The binder covered a surface of archaemetzincin, an archaeal metalloprotease, made up of an exposed strand edge, a neighbouring histidine-bearing helix and loops carrying aromatic and aliphatic side chains. Every structure and effect described here came from a computer's prediction of the interface, not from measurement.

Target sequence: MFCSRSKIGVHMIIGIVPTGKVGSRISFMERMMEEIEKSFKKSDIDLSCQMIPKKTLNIPKLAYNERVGKHLTQPFFDLGMEMKNKAEKVLTEEIRNVLVVTDVDIYDPPYIELYGQANDSIALVSIFRLRNKATNTKLLERTVKESVHELGHTFGLKHCKNKDCVMNFSLNEYDIDDKTQFFCTECSKILKTNGREAWASWDWAKS

Starting 77-residue minibinder: GRRYPSLHGSGRALLAVLRLPSPEERERGARELVRTNGFRSPAQVEDFFDQVASAIPEKDMPAFNEVKADMIRIVRE

Predicted starting complex, target first:
Amino acid sequence: MFCSRSKIGVHMIIGIVPTGKVGSRISFMERMMEEIEKSFKKSDIDLSCQMIPKKTLNIPKLAYNERVGKHLTQPFFDLGMEMKNKAEKVLTEEIRNVLVVTDVDIYDPPYIELYGQANDSIALVSIFRLRNKATNTKLLERTVKESVHELGHTFGLKHCKNKDCVMNFSLNEYDIDDKTQFFCTECSKILKTNGREAWASWDWAKS
Amino acid sequence: GRRYPSLHGSGRALLAVLRLPSPEERERGARELVRTNGFRSPAQVEDFFDQVASAIPEKDMPAFNEVKADMIRIVRE
């Protein structure tokens, strides 16, 4: 049987886990997902973003540290993995990587001010500190750049010294404003290699 | 699995300390960073500074190296 969403190549699904108030901003979330898809498409990676689930989730209660007034990142990573596993079962499709989206202040000592964080599979972005002096348009742009950056880490990318590359390290929101949402040529080559290897392994196993 | 420490945003407090006008003020700032960020070892300090180094303007590098050394000393206390 021929699966319409599965073919040889780089087509993949990124799971988007909406949380908090930002997760209920449907137009914002849809535009963000479209721009993420464009960033990867420019690097010749054909992927689709899909919300898992379509309704925003509560902020993990275990994340909040009252003494610090901020939310630990680990419970968001746990939530991301949980939703990845649930969605793969329902969709009968592999969800390669996940982006968890929130609007609360996140931290992971000694990193007490974070725009986002990633592990091998789960990316996390918070708009809490991206809002500084931002219009809705600027906030969307910053959120897209940070989301693509963290997702890049889940594809094995490291920080890039090219100032225009989305993988360039940013100290503040203005550094984010100064870079593009796109991967440079070198980072794009690494993305394509890493994506093709993962998909090839999956294709081999299913025959 | 491997975790990429998030460095976005965390460097703002460091830059503010680097730009204090005297070594004494920078040392007090370094001490406050160790306390508030929860640095526990010289290795954590080394890793943090290694992660942010490429984003620090060249003009701030003398203070960067000074504050790194202060923070390593402070976490050993």

The binder laid a short strand along the target's Y115 to A118, while its helices met the target's P110, Y111, F169 and L171.

The first design made the replacement Q51I in the binder's third helix, where glutamine grazed the target's Y111, H159 and F169. Predicted binding strength seemed level with the start, which remained the running best. Isoleucine settled against Y111 and F169, but the added hydrophobic contact apparently bought little.

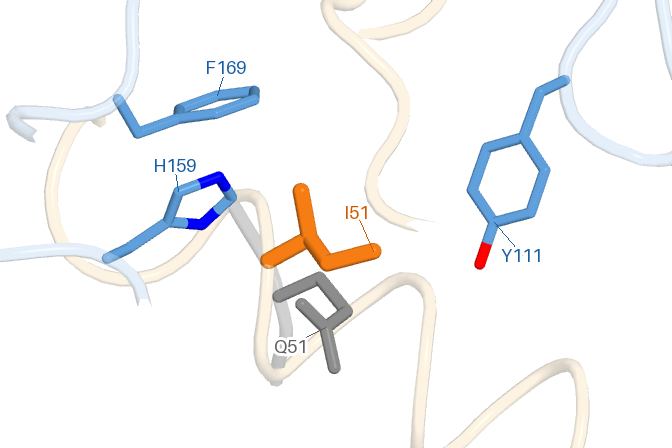
Q51I beside target Y111, H159 and F169, with the old side chain gray, the new one orange and target residues blue. The close-ups each come from a single predicted structure, whose polar contacts are dashed; a bond that most other predictions lack is treated as absent in the text.

N37I altered the second helix, where asparagine hydrogen-bonded to the target's P110 backbone and rested against P110 and I112. The modelled grip loosened. No reliable bound arrangement emerged, perhaps because isoleucine's side chain cannot make that bond.

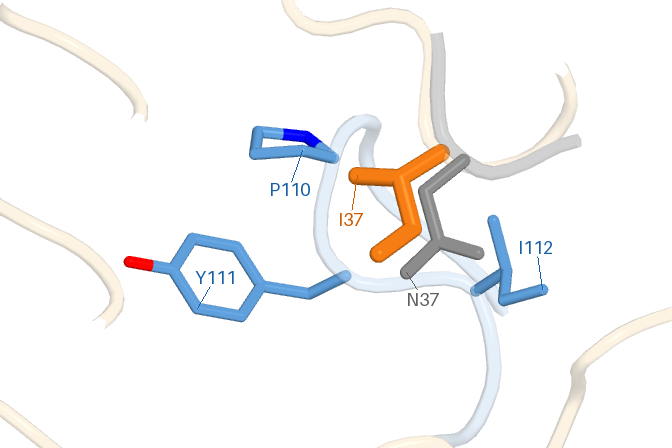
N37I overlaid on the earlier pose, near target P110, Y111 and I112.

F39V shrank a binder loop residue that leaned on the target's P110. Relative to the running best, it weakened the predicted association. The binder's placement became uncertain, and valine may have been a poor substitute for an aromatic ring against proline.

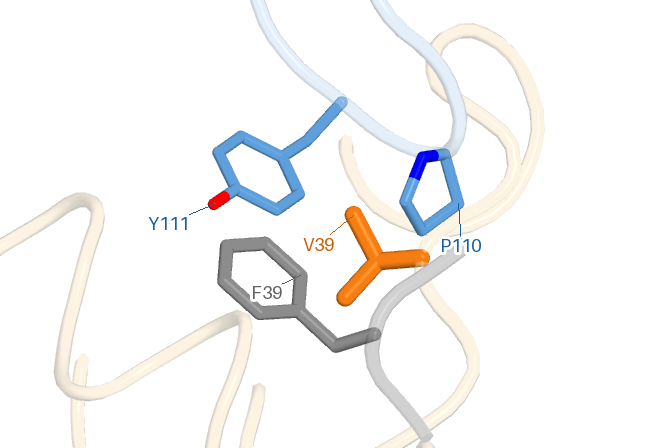
F39V near target P110 and Y111.

The binder's strand residue H8 lay against the target's Y115. When it came to H8Y, computed binding got worse. The variant found no dependable position, possibly because tyrosine was too long for the site.

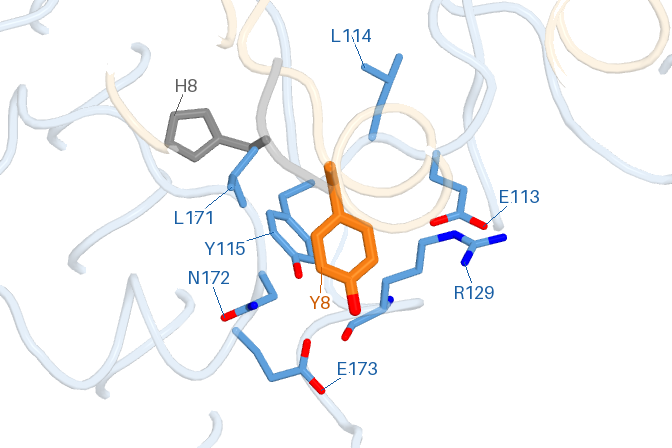
H8Y overlaid on the earlier pose, near target E113, Y115 and L171.

S10K lengthened a loop serine that touched the target's Y111 and hydrogen-bonded to the backbone of target E113 through both backbone and side chain. On evaluation, it hurt predicted binding. No convincing complex formed, suggesting that lysine could not replace the short hydroxyl's bond.

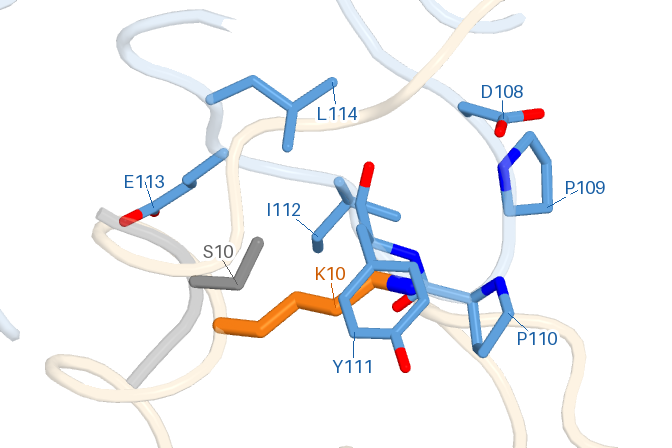
S10K overlaid on the earlier pose, near target Y111, I112 and E113.

F39W enlarged the binder ring resting on the target's P110. The prediction suggested a less potent binder than the running best, with no clear placement. Since valine also lost, the spot probably suited phenylalanine's particular size and shape.

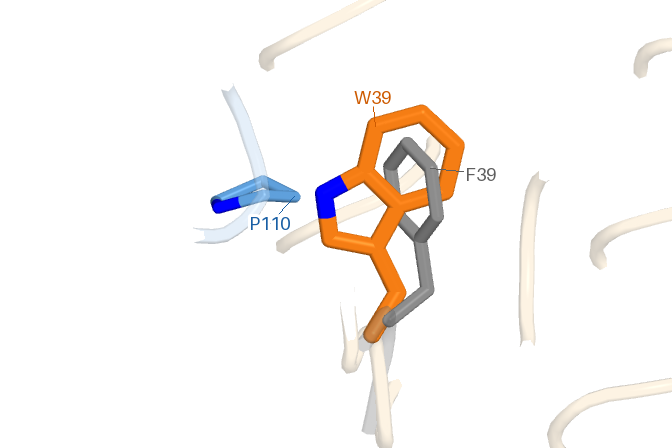
F39W overlaid on the earlier pose, near target P110.

N37Q kept the amide that bonded to the target's P110 backbone but extended it by one carbon. Predicted binding strength seemed lower than for the running best. The complex was poorly defined, hinting that the amide's reach mattered as well as its chemistry.

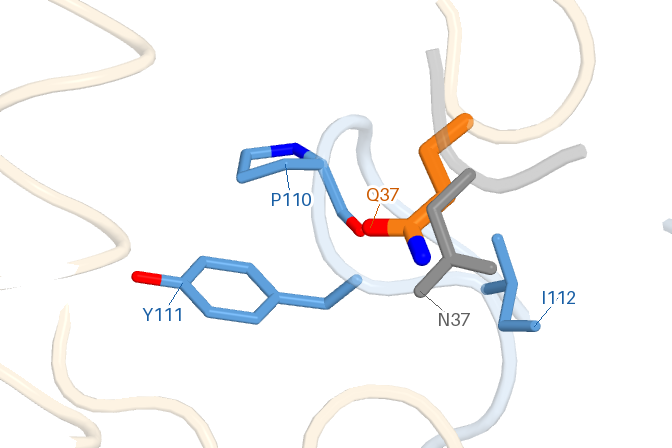
N37Q near target P110, Y111 and I112.

R12D reversed a charge in the first helix, where arginine hydrogen-bonded to the target's Y115 and formed a salt bridge with its E173. The modelled grip tightened, and this design became the running best. Aspartate only brushed the target's L171 and N172, while binder S6 gained contact with target G116. These contacts did not readily explain why giving up a salt bridge paid off.

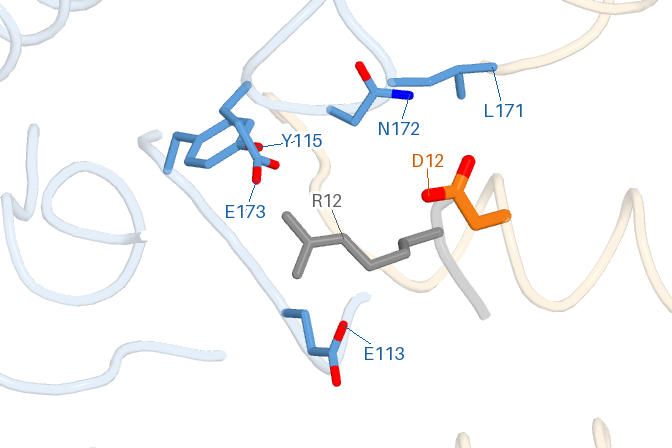
R12D near target Y115, L171, N172 and E173.

L7P, added to R12D, replaced a strand leucine lying against the target's Y111 and F169. It strengthened the predicted association and was carried forward. Proline kept only Y111, and the binder shifted: its H8 gained backbone hydrogen bonds with target Y115 and G116, its S6 reached target H153, and its R3 left target T73, F77 and Q117. Proline's restricted backbone may have favoured this closer strand pairing.

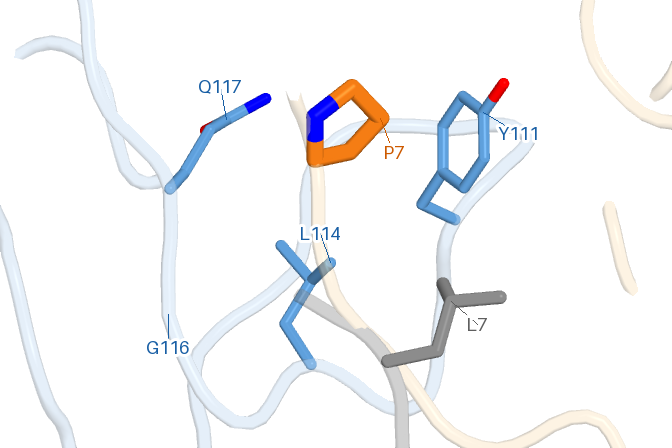
L7P with the old binder overlaid on the new pose, near target Y111, L114, G116 and Q117.

Binder loop residue Y4 by now had no consistent partner on the target. With Y4I, computed binding stayed about where it was, so tyrosine was kept. Isoleucine merely skimmed the target's A118, probably too lightly to matter.

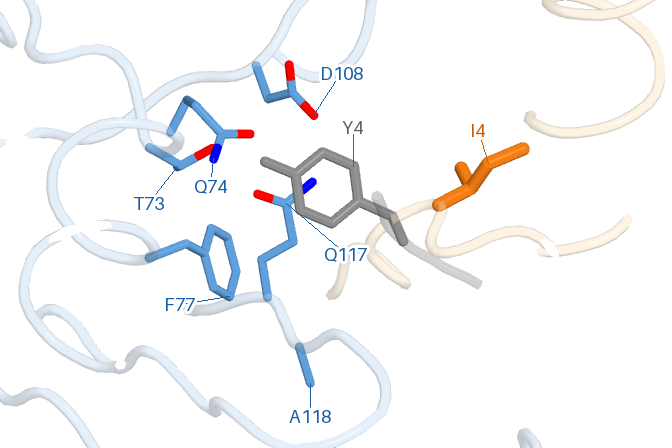
Y4I near target Q74, F77, Q117 and A118.

N37M put a flexible, nonpolar side chain where asparagine bonded to the target's P110 backbone and touched its I112. It hurt predicted binding badly, leaving no trustworthy bound position. Together with isoleucine and glutamine, it pointed to a need for a short hydrogen-bond donor.

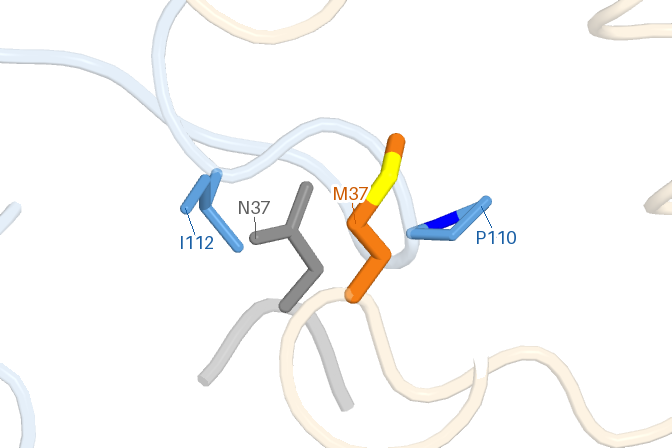
N37M near target P110 and I112.

A55L enlarged a third-helix alanine nestled against the target's F169 and L171. The model suggested a far less potent binder than the running best. It could not place the variant securely, plausibly because the space fitted little more than a methyl group.

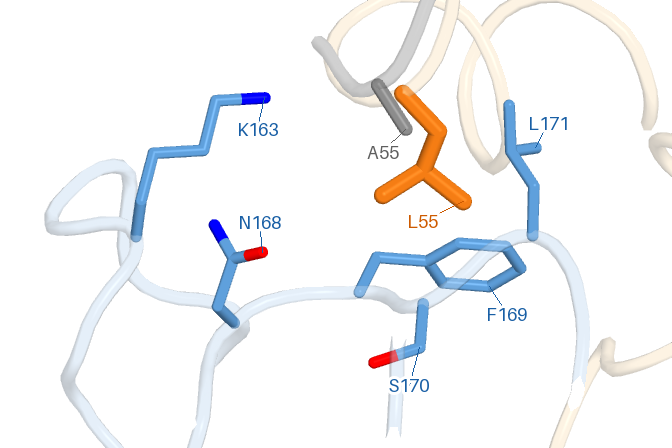
A55L overlaid on the earlier pose, near target N168, F169 and L171.

H8P replaced a histidine that now paired with the target's Y115 and G116 backbone, hydrogen-bonded to its E146 and S170 backbone, and pressed against its E146, H149 and F169. Predicted binding strength seemed far lower than for the running best. In a shifted pose, proline touched target E113, L114 and Y115. Binder R3 regained its earlier contacts, but S10 and G11 lost backbone bonds to target E113 and L171. Proline lacks both a backbone NH and histidine's polar ring, which likely undid the network.

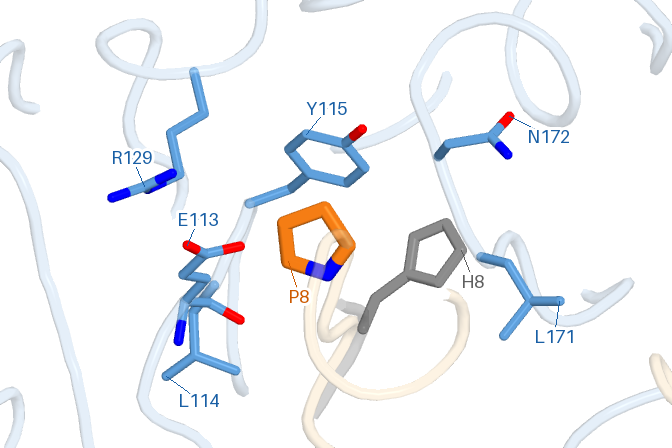
H8P with the old binder overlaid on the new pose, near target E113, L114 and Y115.

R2Y altered a loop arginine with no lasting target contact. The modelled grip loosened greatly. Tyrosine grazed the target's A118 and N119, and the binder moved, restoring some earlier contacts of its R3 and Y4 but losing H8's strand pairing and S6's contact with target H153. That trade may explain the drop, though the cause of the shift was unclear.

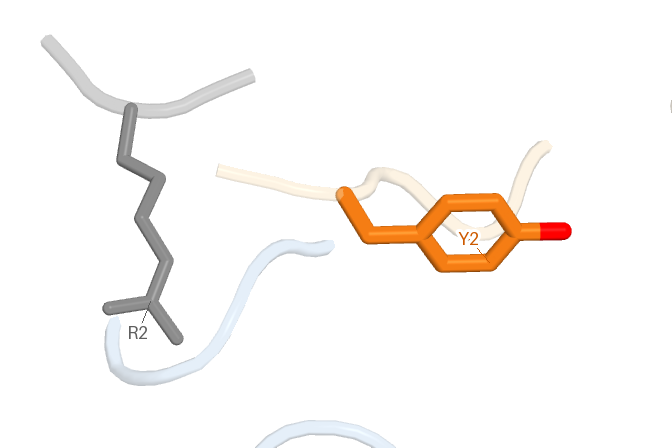
R2Y with the old binder overlaid on the new pose and no target residue close enough to draw.

G9L added a side chain to a strand glycine that lightly touched the target's E113 to Y115 and F169 to L171. It sharply weakened the predicted association. No credible complex emerged, probably because leucine crowded the passage between those two stretches.

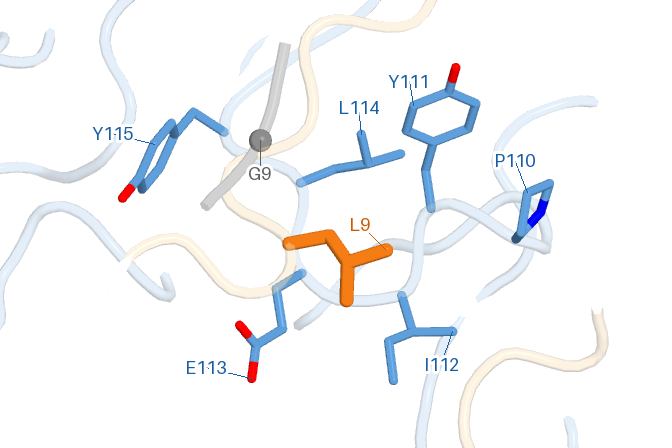
G9L overlaid on the earlier pose, near target P110 to Y115.

A55K brought a long, charged side chain to the alanine's seat against target F169 and L171. Computed binding got much worse, and the binder's position was unresolved. As hydrophobic leucine had also lost heavily, size seemed the shared problem.

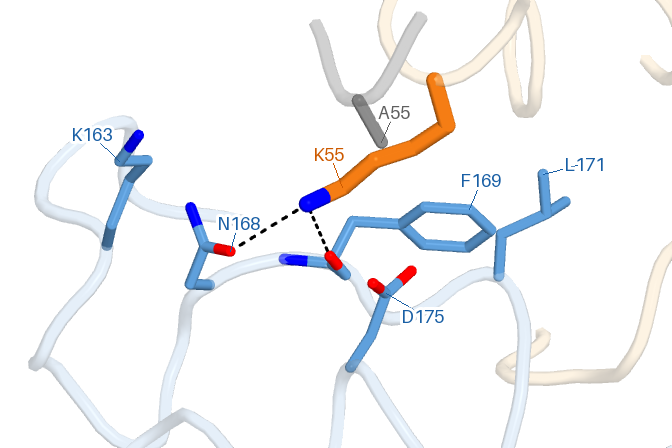
A55K near target K163, F169, L171 and D175.

Y4T put a small polar residue in place of the unengaged loop tyrosine. It neither helped nor hurt predicted binding appreciably, and the running best stood. Threonine found no regular partner either, consistent with a side chain that contributed little here.

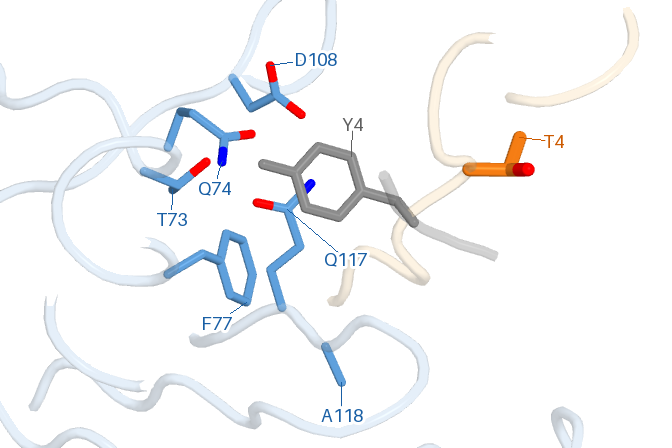
Y4T near target Q74, F77, Q117 and A118.

P5K replaced a loop proline resting on the target's N119. The prediction suggested a more potent binder than the running best, and the replacement was kept. Lysine hydrogen-bonded to target Q74 and lay along Q74, F77 and Q117, its polar tip and long hydrocarbon stem plausibly suiting that mixed patch. Binder R3 also gained a salt bridge with target D120, and binder Q51 a hydrogen bond to target H159.

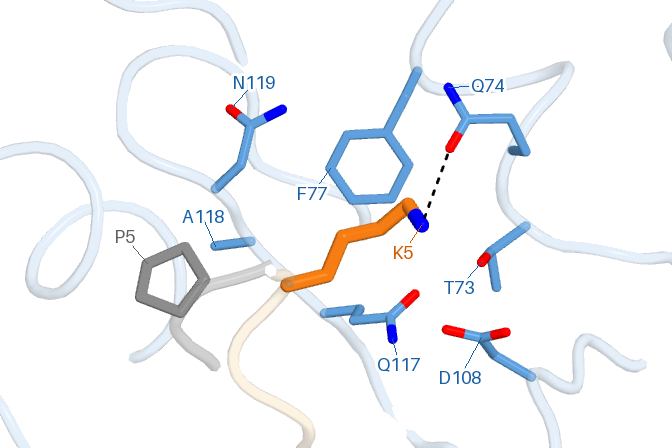
P5K with the old binder overlaid on the new pose, near target Q74, F77, Q117 and N119.

The best design overall was P5K+L7P+R12D, predicted to bind far better than the start and with a confidently modelled interface.

Final sequence: GRRYKSPHGSGDALLAVLRLPSPEERERGARELVRTNGFRSPAQVEDFFDQVASAIPEKDMPAFNEVKADMIRIVRE

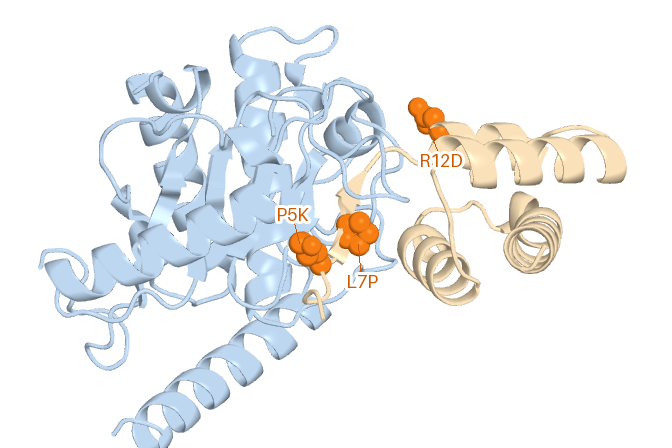
The whole final complex, with the target pale blue, the binder pale orange and the P5K+L7P+R12D side chains as orange spheres.

Against this target, the predictions favoured a binder built around backbone hydrogen bonds: S6 to target A118, H8 to target Y115 and G116, S10 to target E113, and G11 to target L171. That stretch did best with lysine at 5 reaching the target's Q74 and F77, proline at 7, histidine at 8 bonding to target E146, small residues at 9 and 10, and aspartate at 12, which ended up hydrogen-bonded to target N172. Around it, the target's P110 suited the short amide of binder N37 and the ring of F39, its Y111 was held by binder D47 and F48, and its F169 and L171 suited a small alanine at 55.

The predictions argued against bulk at binder positions 9, 10 and 55, tyrosine or proline at 8, and resizing 37 or 39. Positions 4 and 51 tolerated the replacements tried without gain, whereas tyrosine at 2 was costly, so a lack of contacts did not make a position safe to change.